Designing a minibinder against TcpC

The binder covers a mostly helical surface of TcpC, a conjugative transposon protein from Bacillota, where tyrosines and other greasy side chains lie among threonines, lysines and glutamates. Every structure and binding effect described here is computed, not measured.

Target sequence: MQNPTLAPAVEKSDYEPKTPETDASVDADTVNDATAFLETFFKLYPTATEKELAYYVSGNVLEPIGRDYLYSELVNPVFTKDGDNVKVKVAVKFLDNQTKATQVSQYELVLHKDSNWKIVG

Starting binder: QYNFRNLSALISYLIFLVLRYIDRGEPGSPEAQQLARELRRAIEEMKRKGEGDAAQIRDFEEHHRELERQL

Backbone model:
């Protein structure tokens, strides 16, 4: 006649707090969502005008590059929490359509989602 | 012809392409009109599947309405 107070399962993980906001990790759903945004952005960025960039970029954080580049892939994106924002370090591979050479450019960006994602830093 | 991870990514891409036609060329072109129809269909599919939240969908719908006025 024991354990009227024993739970059949102790849900230890439910109340094991993670270090709040000091952990550099970002949850998987946010990583996937932000990755999808970045892929879309970099498909469009090489030939985007300033007016077109305003849809994705706050202020003049990124300027048009005006290059005949074809987006290829994101390389090893690393996301960290930055308060209410998400910081990402990523290399982006492009194919230069003029030379046929691979171009790799490095980006360190701050992303914010209000209604939709924007690059804010 | 790209694959997209989710409907939000596709919709954002379509909005940009329609903006590009308006910004650089003839908004009345058959290509711009077709992209605007694809955009409408993608937004409706997002709503049907329950993807995204209400604010995101409202933002997409507002952009679509504004683009339609410019086309």
């Amino acid at each position: 006649m024991q354990n009227p107070t024993l739970a059949p399962a102790v849900e230890k993980s439910d109340y094991e707090p993670k270090t709040p906001e000091t952990d550099a990790s970002v949850d998987a759903d946010t990583v996937n969502d932000a990755t999808a945004f970045l892929e879309t952005f970099f498909k469009l960025y090489p030939t985007a005008t300033e007016k077109e960039l305003a849809y994705y970029v706050s202020g003049n954080v990124l300027e048009p590059i005006g290059r005949d580049y074809l987006y290829s892939e994101l390389v090893n994106p690393v996301f960290t929490k930055d308060g209410d924002n998400v910081k990402v370090k990523v290399a982006v591979k492009f194919l230069d359509n003029q030379t046929k050479a691979t171009q790799v450019s490095q980006y360190e960006l701050v992303l914010h989602k209000d209604s939709n994602w924007k690059i804010v830093g | 012809q790209y694959n997209f991870r989710n409907l939000s990514a596709l919709i954002s891409y379509l909005i940009f392409l329609v903006l590009r036609y308006i910004d650089r060329g003839e908004p009345g072109s058959p290509e711009a009109q077709q992209l605007a129809r694809e955009l409408r269909r993608a937004i409706e599919e997002m709503k049907r599947k329950g993807e995204g939240d209400a604010a995101q969908i409202r933002d997409f719908e507002e952009h679509h309405r504004e683009l339609e006025r410019q086309l």

The binder's first helix lies across target Leu44, Glu52, Tyr55 and Tyr56. Its opening loop reaches target Glu39 and Lys43, and its third helix meets target Tyr55, Ser115 and Asn116. Each mutant is made from the best binder design so far and compared with it, and only improvements are carried forward.

Q: True or false: the Leu19→Met mutant is predicted to bind less tightly than the starting design.

A: False; predicted binding is roughly equal. Either hydrophobic side chain at this first-helix position rests against target Tyr55, which may explain the tie. The starting design stays.

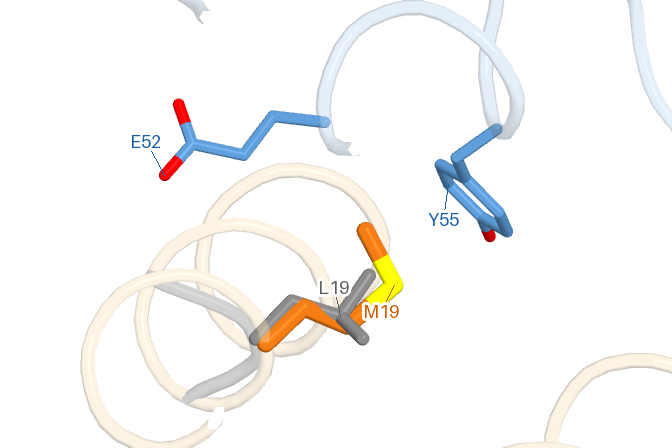
Leu19→Met beside target Glu52 and Tyr55, with the old side chain gray, the new one orange and target residues blue. Dashes in these pictures mark polar contacts in a single prediction; the text goes by what most predictions agree on, which may be fewer bonds.

Q: True or false: Ser12→Leu, Leu19→Met, Asp23→His and His63→Val together are expected to favor binding.

A: True, and the predicted gain is large. In the first helix, Leu12 keeps a backbone hydrogen bond to target Tyr56 and adds packing against Tyr55, while binder Met19 also reaches target Glu52. Binder His23 gives up a hydrogen bond to target Thr49 but removes a negative charge near Glu52. In the third helix, Val63 still touches target Tyr55. Better packing and less repulsion may both help, though no single mutation can be credited. All four are kept.

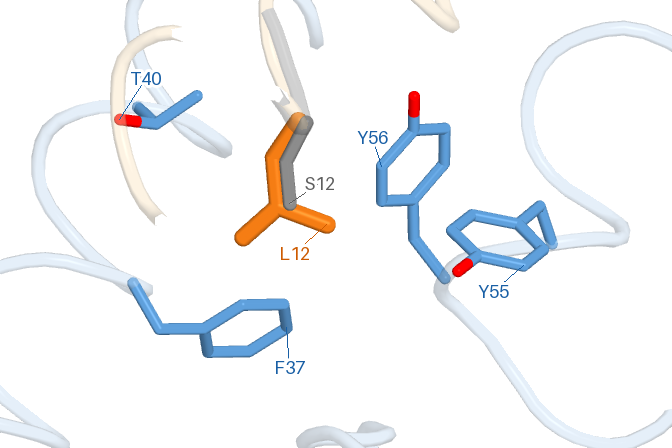
Ser12→Leu with target Phe37, Thr40, Tyr55 and Tyr56.

Q: Would the Arg5→Met mutant outcompete the best design so far?

A: No, it is predicted to lose. This loop arginine forms a salt bridge with target Glu39, whereas methionine only touches target Thr35 and Ala36. Arginine's combination of charge and reach probably suits the site better.

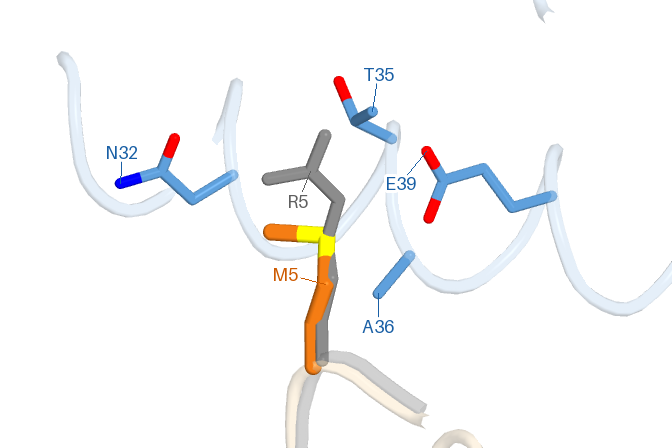
Arg5→Met with target Thr35, Ala36 and Glu39.

Q: Does Arg20→Asp weaken or strengthen the binder's modelled grip?

A: It greatly weakens the predicted grip. From the first helix, arginine hydrogen-bonds to target Thr47 and pairs with Glu52. The mutant cannot be placed reliably, but a short, negative side chain would probably miss the threonine and repel the glutamate.

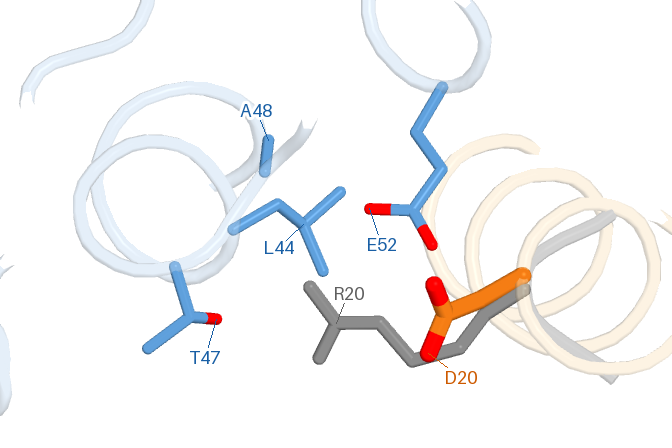
Arg20→Asp, overlaid on the earlier pose, with target Thr47 and Glu52.

Q: Is the Arg24→Pro mutant predicted to be a tighter or a looser binder?

A: Far looser, as modelled. The first helix loses a hydrogen bond to the backbone of target Thr47 and a salt bridge with Glu52, and binder His23 leaves target Lys51. Proline may also distort the helix.

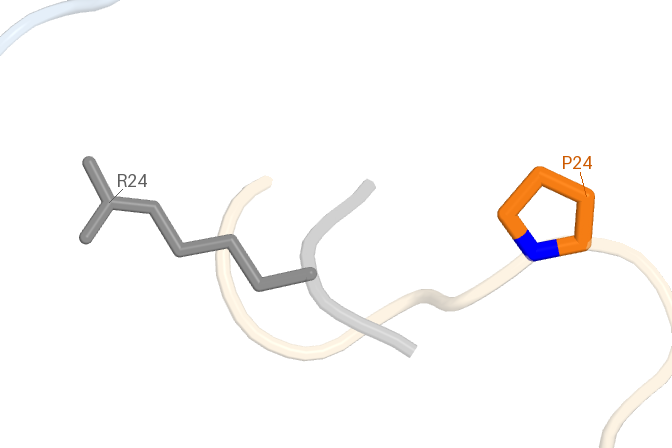
Arg24→Pro, with the old binder overlaid on the new pose.

Q: What is the expected affinity change for Arg5→Lys?

A: A predicted decrease. Lysine keeps the salt bridge with target Glu39 but no longer touches Ala36, and binder Tyr13 loses contact with target Thr40. Positive charge alone seems insufficient here.

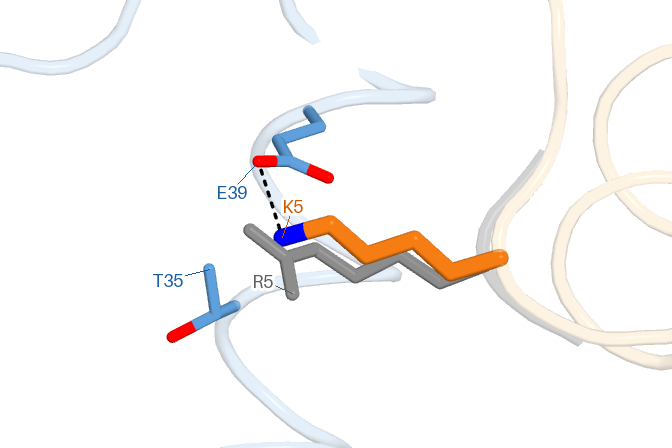
Arg5→Lys with target Thr35 and Glu39, the old binder overlaid on the new pose.

Q: True or false: the Tyr13→Arg mutant is predicted to bind less tightly.

A: True; computed binding is much weaker. The first-helix tyrosine lies against target Thr40 and Leu44, which arginine only grazes. The binder's loop also loses its Asn3 hydrogen bond to target Lys43 and its Arg5 salt bridge to target Glu39. This patch appears to prefer a ring to a flexible charge.

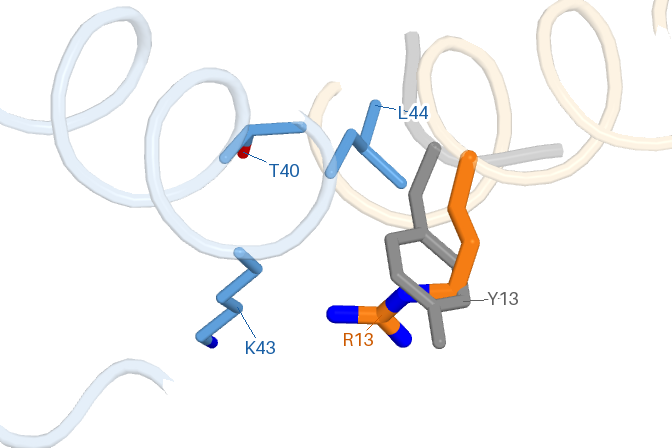
Tyr13→Arg with target Thr40, Lys43 and Leu44.

Q: True or false: Val63→Trp is expected to favor binding.

A: False; it is predicted to disfavor binding strongly. Tryptophan still touches target Tyr55, but binder Leu12 and Ile15 no longer do, and binder Phe16 loses its backbone hydrogen bond to target Tyr56. The bulky ring probably crowds out the first helix.

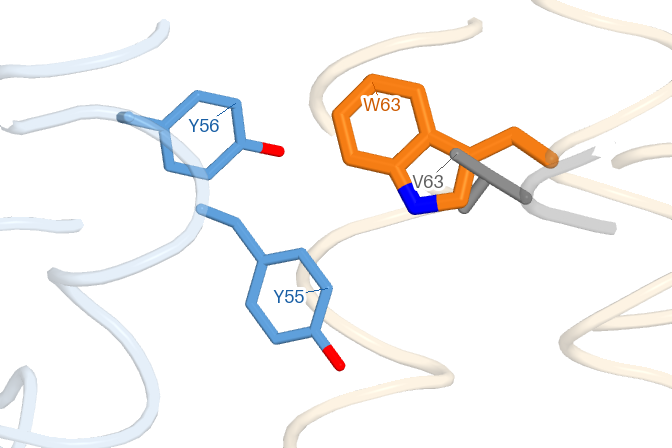
Val63→Trp with target Tyr55 and Tyr56.

Q: Would the Arg24→Val mutant outcompete the best design so far?

A: No, it is expected to lose. Valine makes neither of arginine's links to target Thr47 and Glu52. The setback is smaller than with proline, suggesting that these links matter and that proline carries an extra cost.

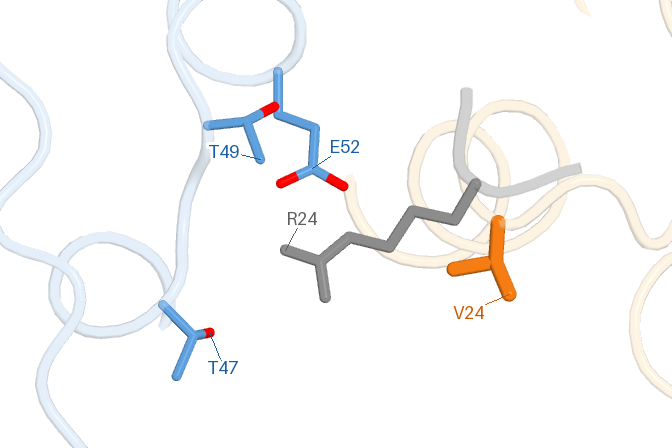
Arg24→Val with target Thr47, Thr49 and Glu52.

Q: Does Phe16→Ile weaken or strengthen the modelled grip?

A: It weakens the predicted grip. Midway along the first helix, phenylalanine nestles among target Leu44, Ala48, Glu52 and Tyr56. Isoleucine picks up target Leu53 but loses Ala48, Glu52 and the backbone hydrogen bond to Tyr56. Binder Leu12 meanwhile trades target Tyr55 for Phe37 and Thr40. The broad ring apparently fills this space better.

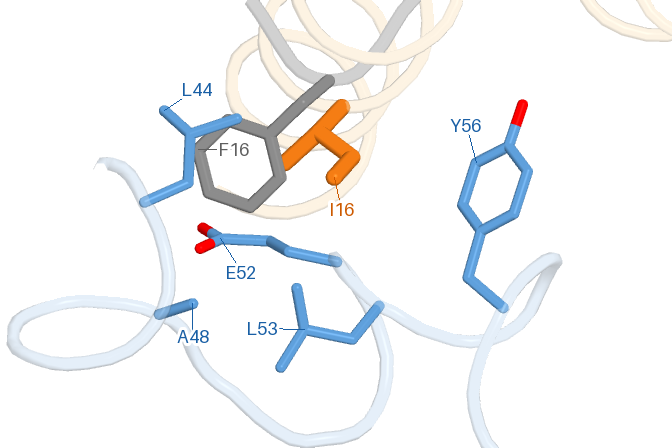
Phe16→Ile with target Leu44, Ala48, Glu52, Leu53 and Tyr56.

Q: Is the Arg40→Lys mutant predicted to be a tighter or a looser binder?

A: Tighter, as modelled, so the mutation is kept. Neither side chain at this second-helix position makes lasting contact with TcpC. Binder Tyr13 gains packing against target Lys43, but the contacts do not clearly explain the improvement.

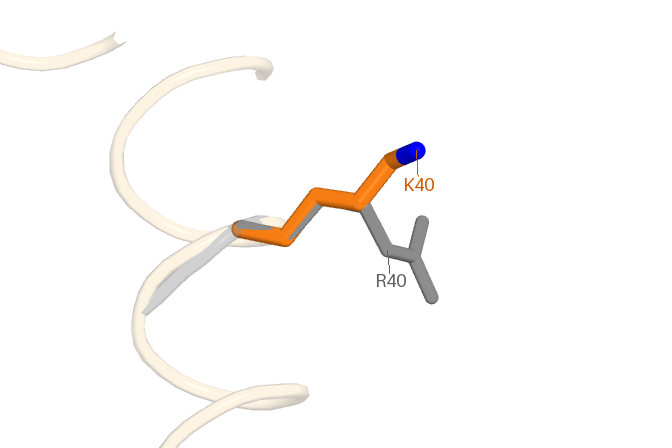
Arg40→Lys, with the old binder overlaid on the new pose.

Q: What is the expected affinity change for Leu10→Val, Phe16→Asp, Met19→Glu and Glu31→Tyr together?

A: A large predicted decrease, with no dependable bound arrangement. Binder Leu10 and Glu31, in the first and second helices, have no stable target contacts to lose, while binder Phe16 and Met19 both touch target Glu52 and a tyrosine. Acids there plausibly sacrifice packing and repel the glutamate, though the four effects cannot be separated.

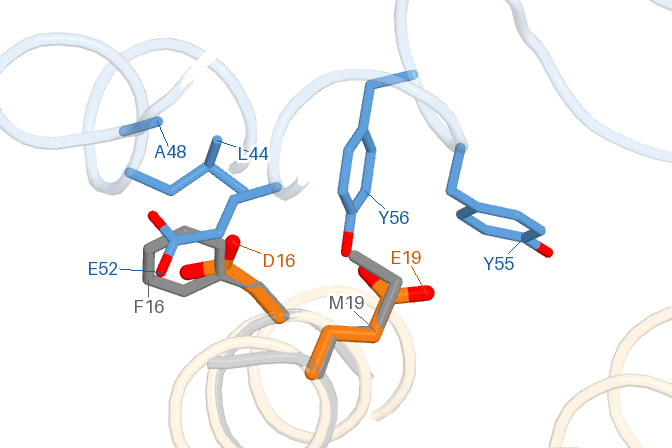
Phe16→Asp and Met19→Glu, overlaid on the earlier pose, with target Leu44, Glu52, Tyr55 and Tyr56.

Q: True or false: the Tyr21→Gln mutant is predicted to bind less tightly.

A: False; predicted binding is tighter, and the mutation is kept. This first-helix position holds no steady contact with TcpC before or after. Binder Tyr2, however, now leans on target Tyr71 and hydrogen-bonds to its backbone, so the benefit may be indirect.

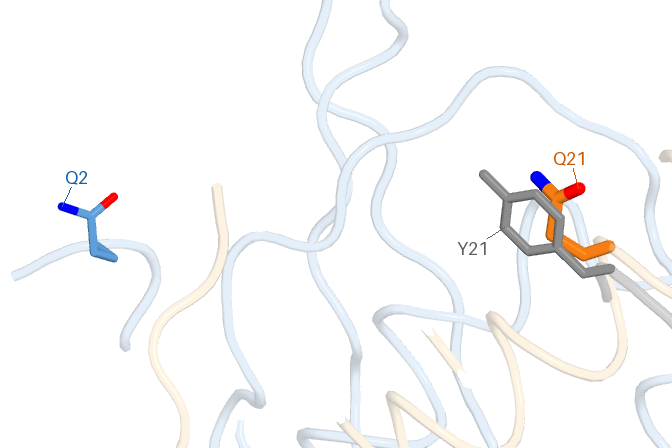
Tyr21→Gln with target Gln2.

Q: True or false: Pro30→Glu is expected to favor binding.

A: False; computed binding is about the same. Neither residue at this second-helix position engages the target consistently, and a new contact between binder Arg24 and target Thr49 brings no evident benefit. Proline stays.

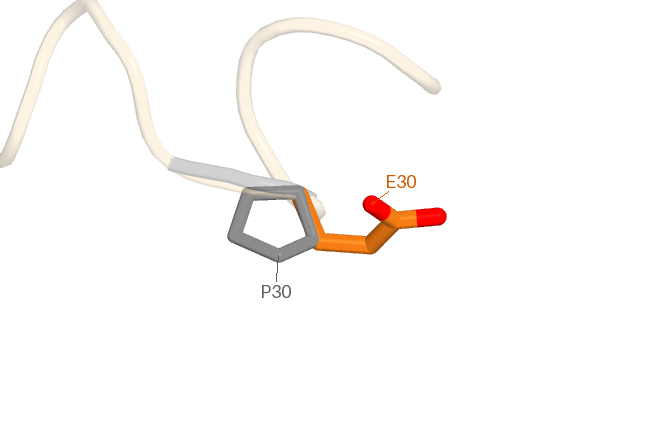
Pro30→Glu, with the old binder overlaid on the new pose.

Q: Would a mutant with Leu12→Tyr, Arg20→Gln, Arg24→Glu and Ala55→Val outcompete the best design so far?

A: No, it is predicted to lose heavily, and its placement is uncertain. Beforehand, binder Leu12 touches target Tyr55 and Tyr56, both arginines meet target Glu52, and third-helix Ala55 touches target Ser115. Removing two positive charges and adding a negative one near that glutamate is a likely cause, but the larger side chains at 12 and 55 may contribute.

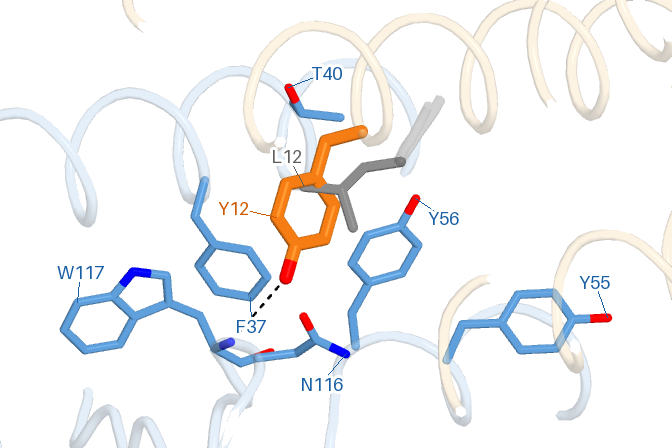
Leu12→Tyr with target Phe37, Tyr55, Tyr56 and Trp117.

Q: Do Tyr2→Phe, Leu12→Met, Met19→Leu and Val63→Thr together weaken or strengthen the modelled grip?

A: They weaken the predicted grip, and the binder shifts. Its Phe2, lacking tyrosine's hydroxyl, lets go of target Lys43 and Tyr71, and its Leu19 only brushes the surface where methionine rests. Binder Met12 adds contact with target Phe37, and binder Thr63 stays against target Tyr55. The losses seem to outweigh the gains, but no one mutation can be blamed.

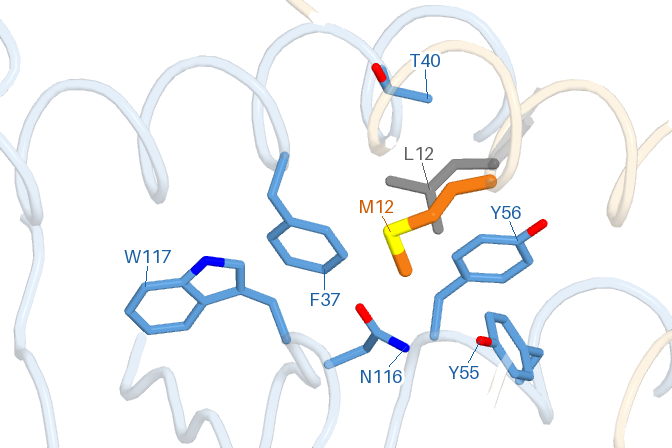
Leu12→Met with target Phe37, Tyr55, Tyr56 and Trp117.

The best design overall carries Ser12→Leu, Leu19→Met, Tyr21→Gln, Asp23→His, Arg40→Lys and His63→Val. It is predicted to bind far better than the start, with a confidently modelled interface.

Final binder: QYNFRNLSALILYLIFLVMRQIHRGEPGSPEAQQLARELKRAIEEMKRKGEGDAAQIRDFEEVHRELERQL

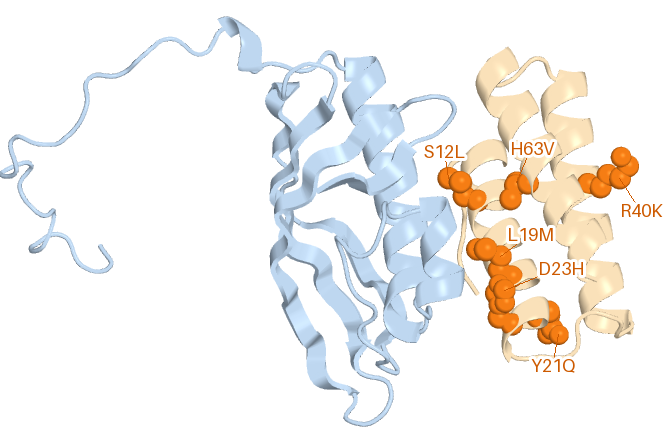
The final complex, with TcpC pale blue, the binder pale orange and side chains that differ from the start as orange spheres.

The predictions favor a binder with a hydrophobic center and positive charges at its edges. Aromatic rings at binder positions 13 and 16 cover the patch around target Leu44, while binder Leu12, Ile15 and a compact Val63 surround target Tyr55. Arginines at 20 and 24 suit the region around target Thr47 and Glu52, and at position 5 arginine suits target Glu39 better than lysine or methionine does. Binder Gln21 and Lys40 are also favored, for unclear reasons. The predictions argue against acids near target Glu52, proline at 24, a bulky ring at 63, and giving up either central aromatic ring.